# Shaping a nanobody against a bacterial STAS/SEC14 domain-containing protein

A helix-borne tryptophan stands out in a largely hydrophobic site on the target, a bacterial STAS/SEC14 domain-containing protein. The binder is a nanobody that meets this surface mainly through its CDR2 and CDR3 loops.

Target sequence: MFEITQCGDNRIDMSFGGKLDSEEMKALLDEFVDKTKDVENGTMLYTIHEFDFPTLSAIGVELTRLPELFRHTRKFKKVAVLAEQQWIRKISELEGMLFPGLDIKGFPPNDTENAEAWLTQ

Starting nanobody: EVQLVESGGGLVQPGGSLRLSCAASGRTSSILVMAWFRQAPGQEREFVAGIIWDDGSTLYADSVRGRFTNSRDNSKNTLYLQMNSLRAEDTAVYYCAAWEKVLFHWIFTGAGADYWGQGTLVTVSS

A model of the two together, with the target as the first chain:
């Protein structure tokens, strides 16, 4: 399941949890593209609840949409990731290295105040 | 370029232990993540354990949590998998994989891995 919220001022809040199958991945990608189309130098609070491994078919959907995903991800300058597991936070930060000008930083779920402060720096 | 060579597989009785090694050679300084996968005959390859190379953070598949331990030795560029309390369903060829670029969901399926080892066979049999 997922939720994407346009918060104004080039701010997106996004959350997801559980297992992503191909239909859910398609819906997520469609909504992400739609809700980020007008973002410039955006910031995002990205909450990962209960992580589970996606299906192989979901990865296939993501692969077919990579150019569009990259184009829309580059609209952001900072992404704060709230996640319980340190490994999840670190993997997200490493993904950010693919995007010049984008910083991704992980925070524990109870650390929303520091995440918000970091996003506005 | 990087070469990955697995070793340590063999035949072991249920309840036994094995330690697998994956030695990385070549231009290894750009590797960000390494992981173990396994594939039993007639089944798809499945994620076993992953490690973030620079800080040693690990993630395990639920089926091996508590029994397997992932670790690394930076001085030898070697990834280890200590496998304890082995069961018949752990029988598989075990593969080592490495990534120089990470997309979040790809690690768990092996997608986008830049390098793979040849595999080492583990057989758990009475």
């Amino acid at each position: 399941m997922f939720e994407i919220t346009q918060c104004g001022d080039n701010r997106i809040d996004m959350s997801f949890g559980g297992k992503l199958d191909s239909e859910e991945m398609k819906a997520l990608l469609d909504e992400f593209v739609d809700k980020t189309k007008d973002v410039e130098n955006g910031t995002m609070l990205y909450t990962i609840h209960e992580f589970d491994f996606p299906t192989l078919s979901a990865i296939g959907v993501e692969l077919t949409r990579l150019p569009e995903l990259f184009r829309h991800t580059r609209k952001f300058k900072k992404v704060a990731v709230l996640a319980e597991q340190q490994w999840i936070r670190k993997i997200s930060e490493l993904e950010g290295m693919l995007f010049p000008g984008l910083d991704i930083k992980g925070f524990p779920p109870n650390d929303t105040e520091n995440a918000e402060a970091w996003l506005t720096q | 370029e990087v070469q990955l060579v697995e070793s340590g597989g063999g035949l072991v009785q249920p309840g036994g232990s094995l330690r697998l090694s994956c030695a990385a050679s070549g231009r290894t300084s750009s590797i960000l993540v390494m992981a173990w996968f396994r594939q039993a005959p007639g089944q798809e390859r499945e994620f076993v354990a992953g490690i973030i190379w620079d800080d040693g953070s690990t993630l395990y598949a639920d089926s091996v949590r508590g029994r397997f331990t992932n670790s690394r030795d930076n001085s030898k560029n070697t990834l280890y998998l200590q496998m304890n309390s082995l069961r018949a369903e752990d029988t598989a060829v075990y593969y080592c994989a490495a990534w120089e670029k990470v997309l979040f969901h790809w690690i768990f399926t092996g997608a986008g891995a830049d390098y793979w080892g040849q595999g080492t066979l583990v057989t758990v049999s009475s």

All structures and outcomes here are computed predictions, and real binding may differ. Residues are numbered sequentially along each chain, not by an antibody scheme. Each trial mutates the parent, meaning the best nanobody so far.

## 1. What does T109A do in CDR3?

The modelled interface deteriorates sharply, and the parent stays. The binder's T109 rests against the target's L56. Alanine removes a hydroxyl and a methyl group, but the variant cannot be placed reliably, so it is unclear which matters.

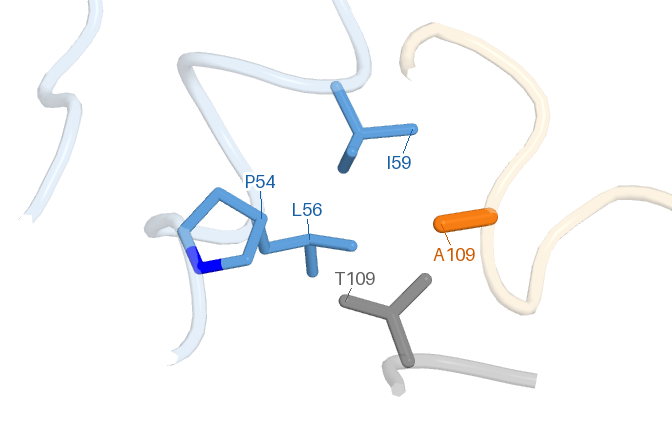
T109A laid onto the parent's pose, with the old side chain gray, the new one orange and target residues P54, L56 and I59 blue. The close-ups each come from a single predicted structure, whose polar contacts are dashed; the text follows the consensus of the predictions, so the two can differ.

## 2. How does I51T+V102A fare?

The pair is dropped because the modelled interface deteriorates greatly. In the parent, CDR2's I51 only grazes target W87, while CDR3's V102 sits against target I91 and L94. Both mutations remove hydrophobic bulk, which may cost packing or loop support, though neither can be blamed alone.

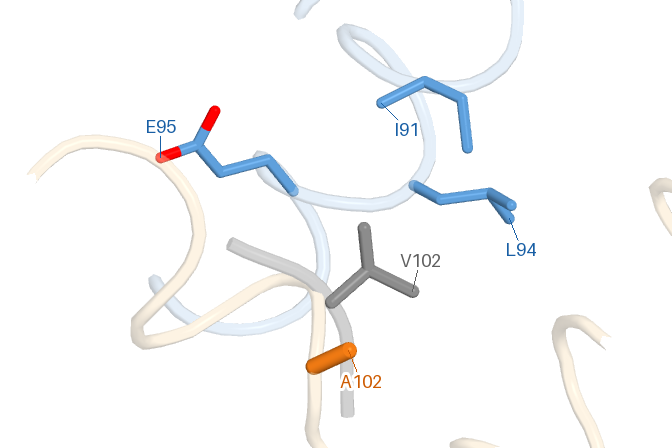
V102A overlaid on the parent's pose, beside target I91, L94 and E95.

## 3. What follows from W106M in CDR3?

The modelled interface improves, and W106M is carried forward. The tryptophan lies against target I59, L63 and L66 and hydrogen-bonds to E62. Methionine gives up that bond and L66 but still touches I59, E62 and L63, so a flexible chain may fit this helix better. Nearby, binder F104 gains target W87 and binder H105 gains target E62, while binder I107 and T109 lose target W87 and L56, respectively.

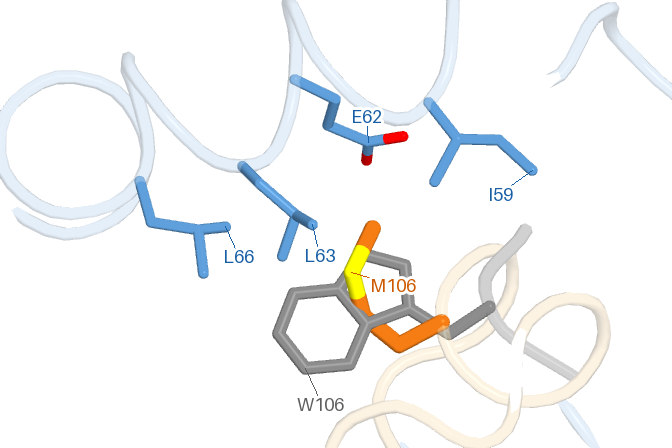
W106M with target I59, E62, L63 and L66.

## 4. What happens with S57Y in CDR2?

A large deterioration of the modelled interface rules it out. The parent's small S57 lies against target W87. A tyrosine ring may crowd that spot, although the variant's placement is too uncertain to show this.

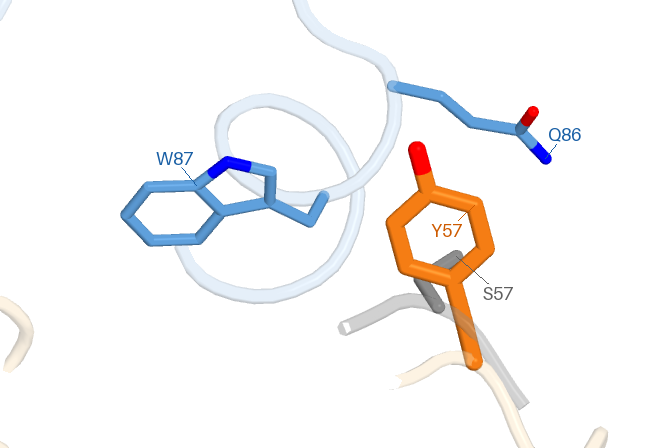
S57Y beside target Q86 and W87.

## 5. How does the design respond to D55N?

The modelled interface deteriorates severely, so aspartate stays. This CDR2 residue only brushes target Q86 and K90, too little contact to explain the result. Asparagine has a similar shape but no charge, so attraction to K90 may be what is lost.

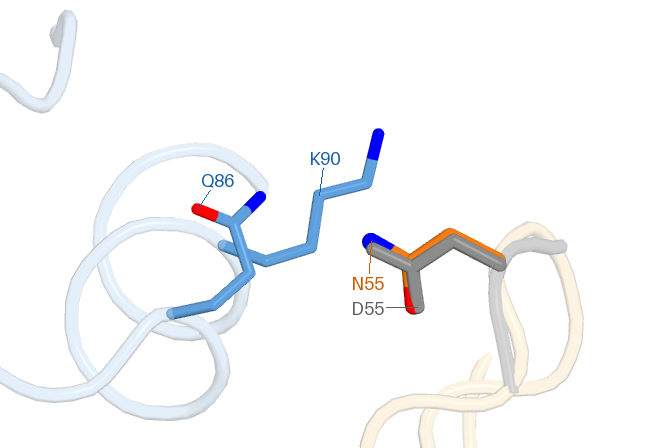
D55N superimposed on the parent's pose, near target Q86 and K90.

## 6. What is the effect of L59K in CDR2?

With lysine, the modelled interface deteriorates, and the parent is kept. Leucine touches target F53 and W87, whereas lysine holds only W87. A charged tip is probably a poor partner for this aromatic patch.

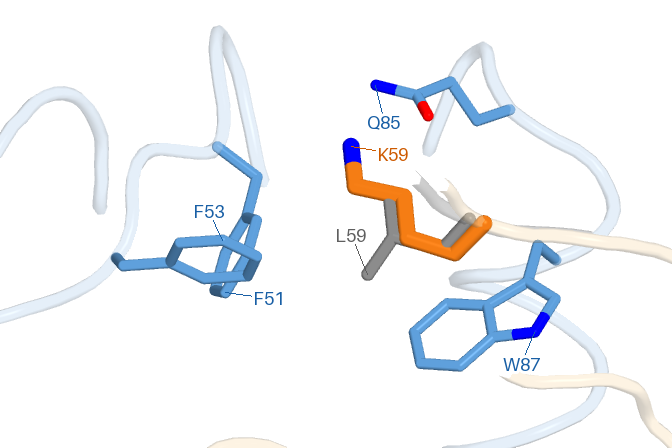
L59K with target F51, F53, Q85 and W87.

## 7. What comes of G50L in CDR2?

The modelled interface improves, making this the new parent. Glycine scarcely reaches target W87, leucine makes no consistent target contact, and binder F104 loses target I88. These contacts do not explain the gain. One possibility is that leucine supports the nanobody's own loops.

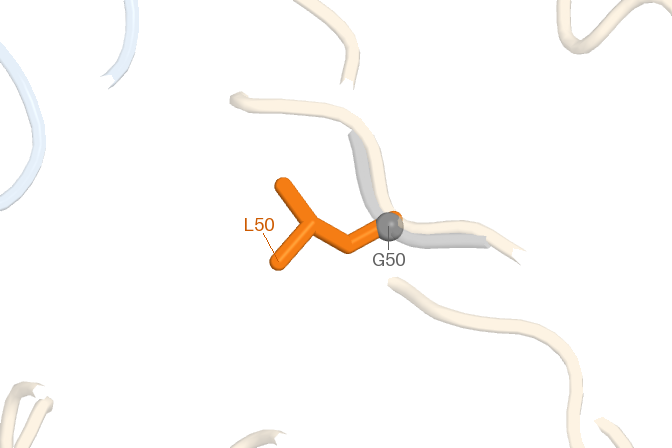
G50L, with no target residue close enough to be drawn.

## 8. How does F104M play out in CDR3?

The modelled interface deteriorates, and phenylalanine remains. Its ring meets target F51, W87 and I91, and its backbone hydrogen-bonds to target E95. Methionine keeps all of these and adds target I88, which suggests that a flat, rigid ring matters more here than reaching extra neighbours.

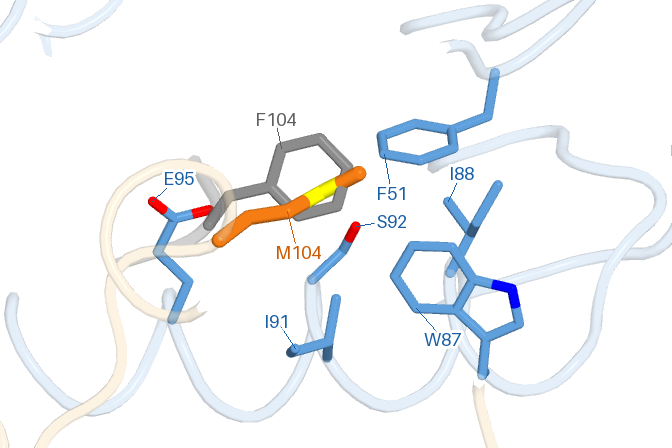
F104M among target F51, W87, I88, I91 and E95.

## 9. And F104Y at the same position?

The modelled interface is essentially unchanged, so the parent stands. Tyrosine keeps target W87, I91 and the backbone bond to E95 but loses F51, while binder F108 picks up target P54. Set beside methionine, this points to a preference for an aromatic ring.

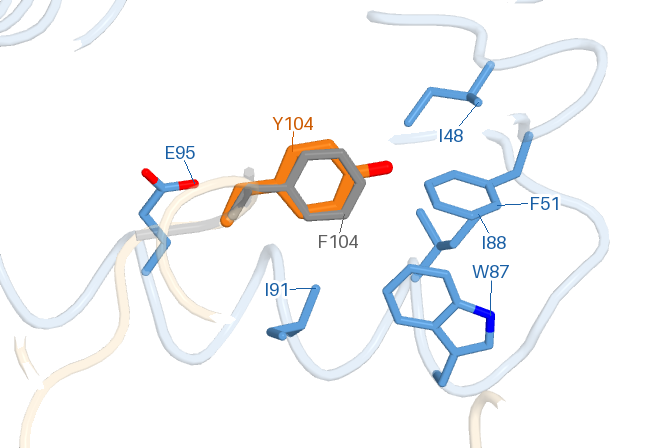
F104Y among target F51, W87, I88, I91 and E95.

## 10. What does L59M do in CDR2?

The modelled interface holds about level, and leucine is retained. In the current parent, L59 touches target F51, F53 and W87, and methionine does the same. Unlike lysine, it is uncharged and hydrophobic, which seems to be what this patch needs.

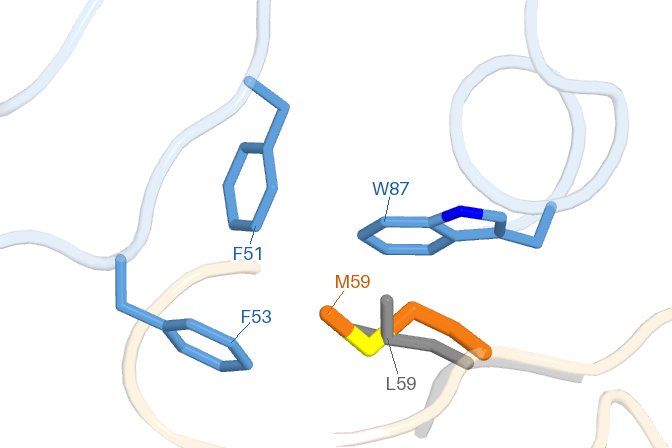
L59M against target F51, F53 and W87.

## 11. Where does D55R lead?

It is discarded, as the modelled interface deteriorates steeply. CDR2's D55 now hydrogen-bonds to target Q86 and leans on K90. The arginine variant has no dependable placement, but repulsion from K90 is plausible. Both replacements tried here remove a negative charge, suggesting that the charge matters.

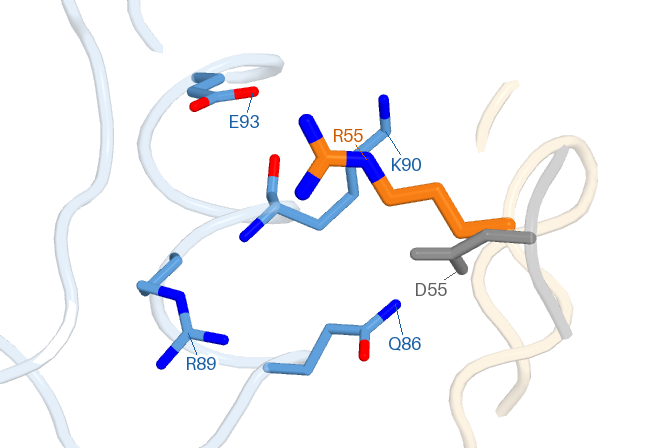
D55R laid over the parent's pose, near target Q86, R89, K90 and E93.

## 12. What happens with K101L+L103Y in CDR3?

The modelled interface deteriorates greatly, and neither mutation is kept. In the parent, both residues touch target L98, and L103 also reaches target F70. Losing a charge or adding a bulky ring could unsettle the loop, but the variant's pose is uncertain and the effects cannot be separated.

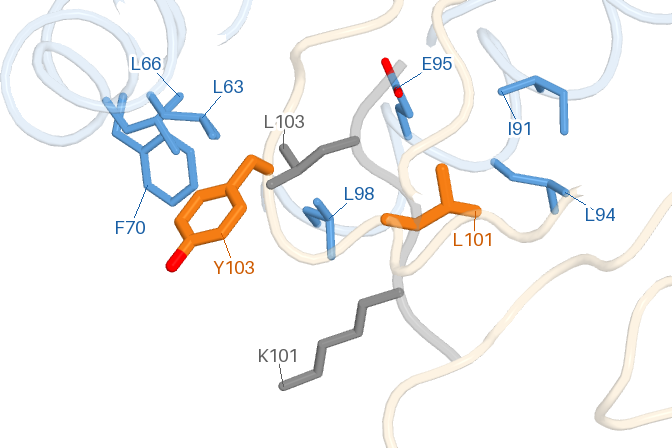
K101L+L103Y with target residues including L66, F70, E95 and L98.

## 13. How does L32A+F108L turn out?

The modelled interface improves, and both mutations join the parent. In CDR1, A32 keeps target L94 but lets go of M97. In CDR3, position 108 keeps target F53 and trades F51 and W87 for P54 and I59. Binder H105 also gains target I59, while binder L103 and I107 lose target F70 and I91, respectively. Smaller side chains may let the loops settle better, though the credit belongs to the pair.

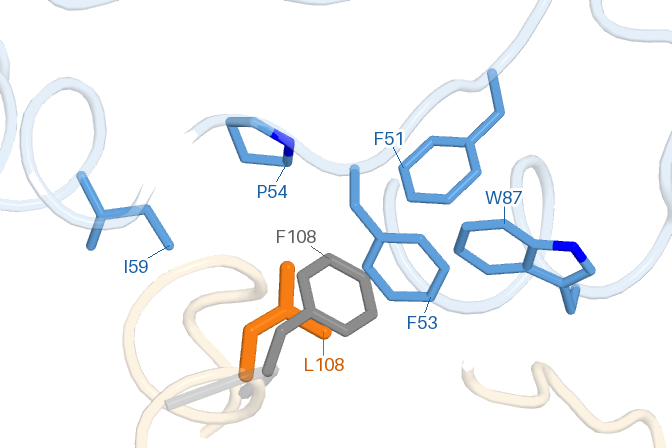
F108L with target F51, F53, P54, I59 and W87.

## 14. What results from L103R+F104I in CDR3?

The modelled interface deteriorates sharply, leaving the parent in place. Position 103 swaps hydrophobic contact with target L66 and L98 for salt bridges to E62 and E95. Isoleucine at 104 keeps target F51, W87 and I91 but loses the backbone bond to E95. The salt bridges apparently cannot make up for the lost packing, ring and bond, although either mutation could be responsible.

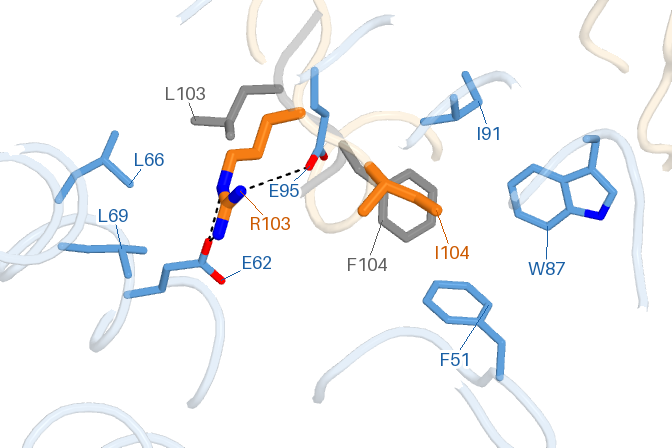
L103R+F104I with target residues including F51, E62, L66, W87 and E95.

## 15. What does T58Y+H105N bring?

The modelled interface deteriorates by a wide margin, and the pair is dropped. CDR2's position 58 skims target W87 with either side chain. In CDR3, N105 keeps target P54 and the hydrogen bond to E62 but loses I59. Binder F47 and L59 both lose target F53, and L59 also loses F51, while binder L103 and F104 gain contacts. This hints at a wider shift that cannot be assigned to one mutation.

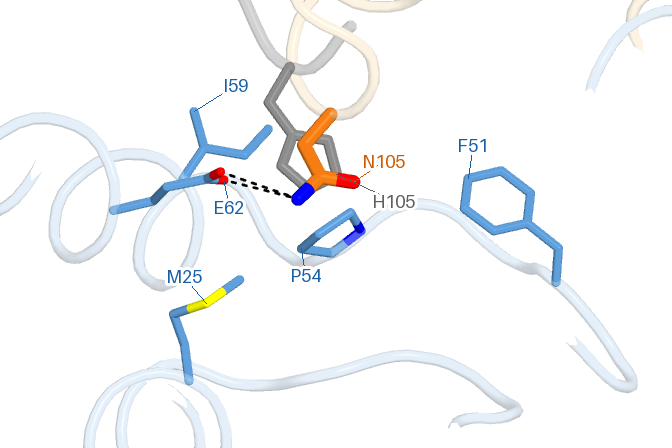
H105N near target M25, F51, P54, I59 and E62.

## Which design comes out best?

The design from trial 13 does. It carries L32A+G50L+W106M+F108L, and its modelled interface is confidently predicted and greatly improved over the start.

Final nanobody: EVQLVESGGGLVQPGGSLRLSCAASGRTSSIAVMAWFRQAPGQEREFVALIIWDDGSTLYADSVRGRFTNSRDNSKNTLYLQMNSLRAEDTAVYYCAAWEKVLFHMILTGAGADYWGQGTLVTVSS

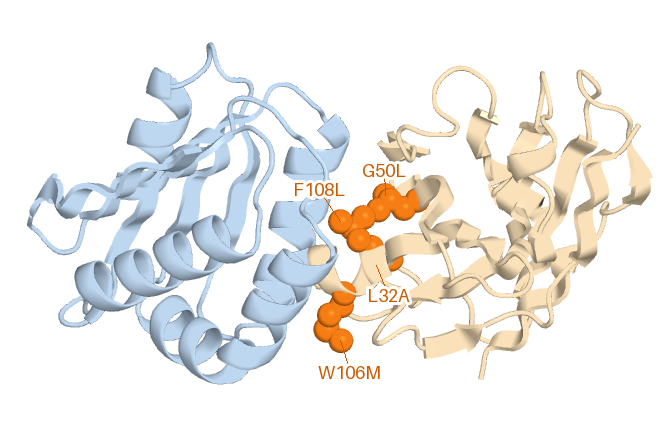
The final complex, with the target pale blue, the binder pale orange and side chains that differ from the start as orange spheres.

## What does this target want from a binder?

The predictions favor hydrophobic cover for target F51, F53, W87, I91 and L94, supplied largely by binder I52, L59, V102 and F104. Binder position 59 accepts leucine or methionine, while 104 does best with an aromatic ring, its backbone bonded to target E95. Around this core, the favored binder keeps a negative D55 near target K90, a small S57, L103 against target L66 and L98, H105 by target E62, and T109. The predictions also prefer methionine to tryptophan at 106, leucine to glycine at 50, and A32 with L108 as a pair.

They disfavor lysine at binder position 59, tyrosine at 57, alanine at 109 and loss of the negative charge at 55. The paired mutations tried at 101 to 105 all fare badly, even when they add salt bridges, so extra contacts alone are a poor guide to predicted binding.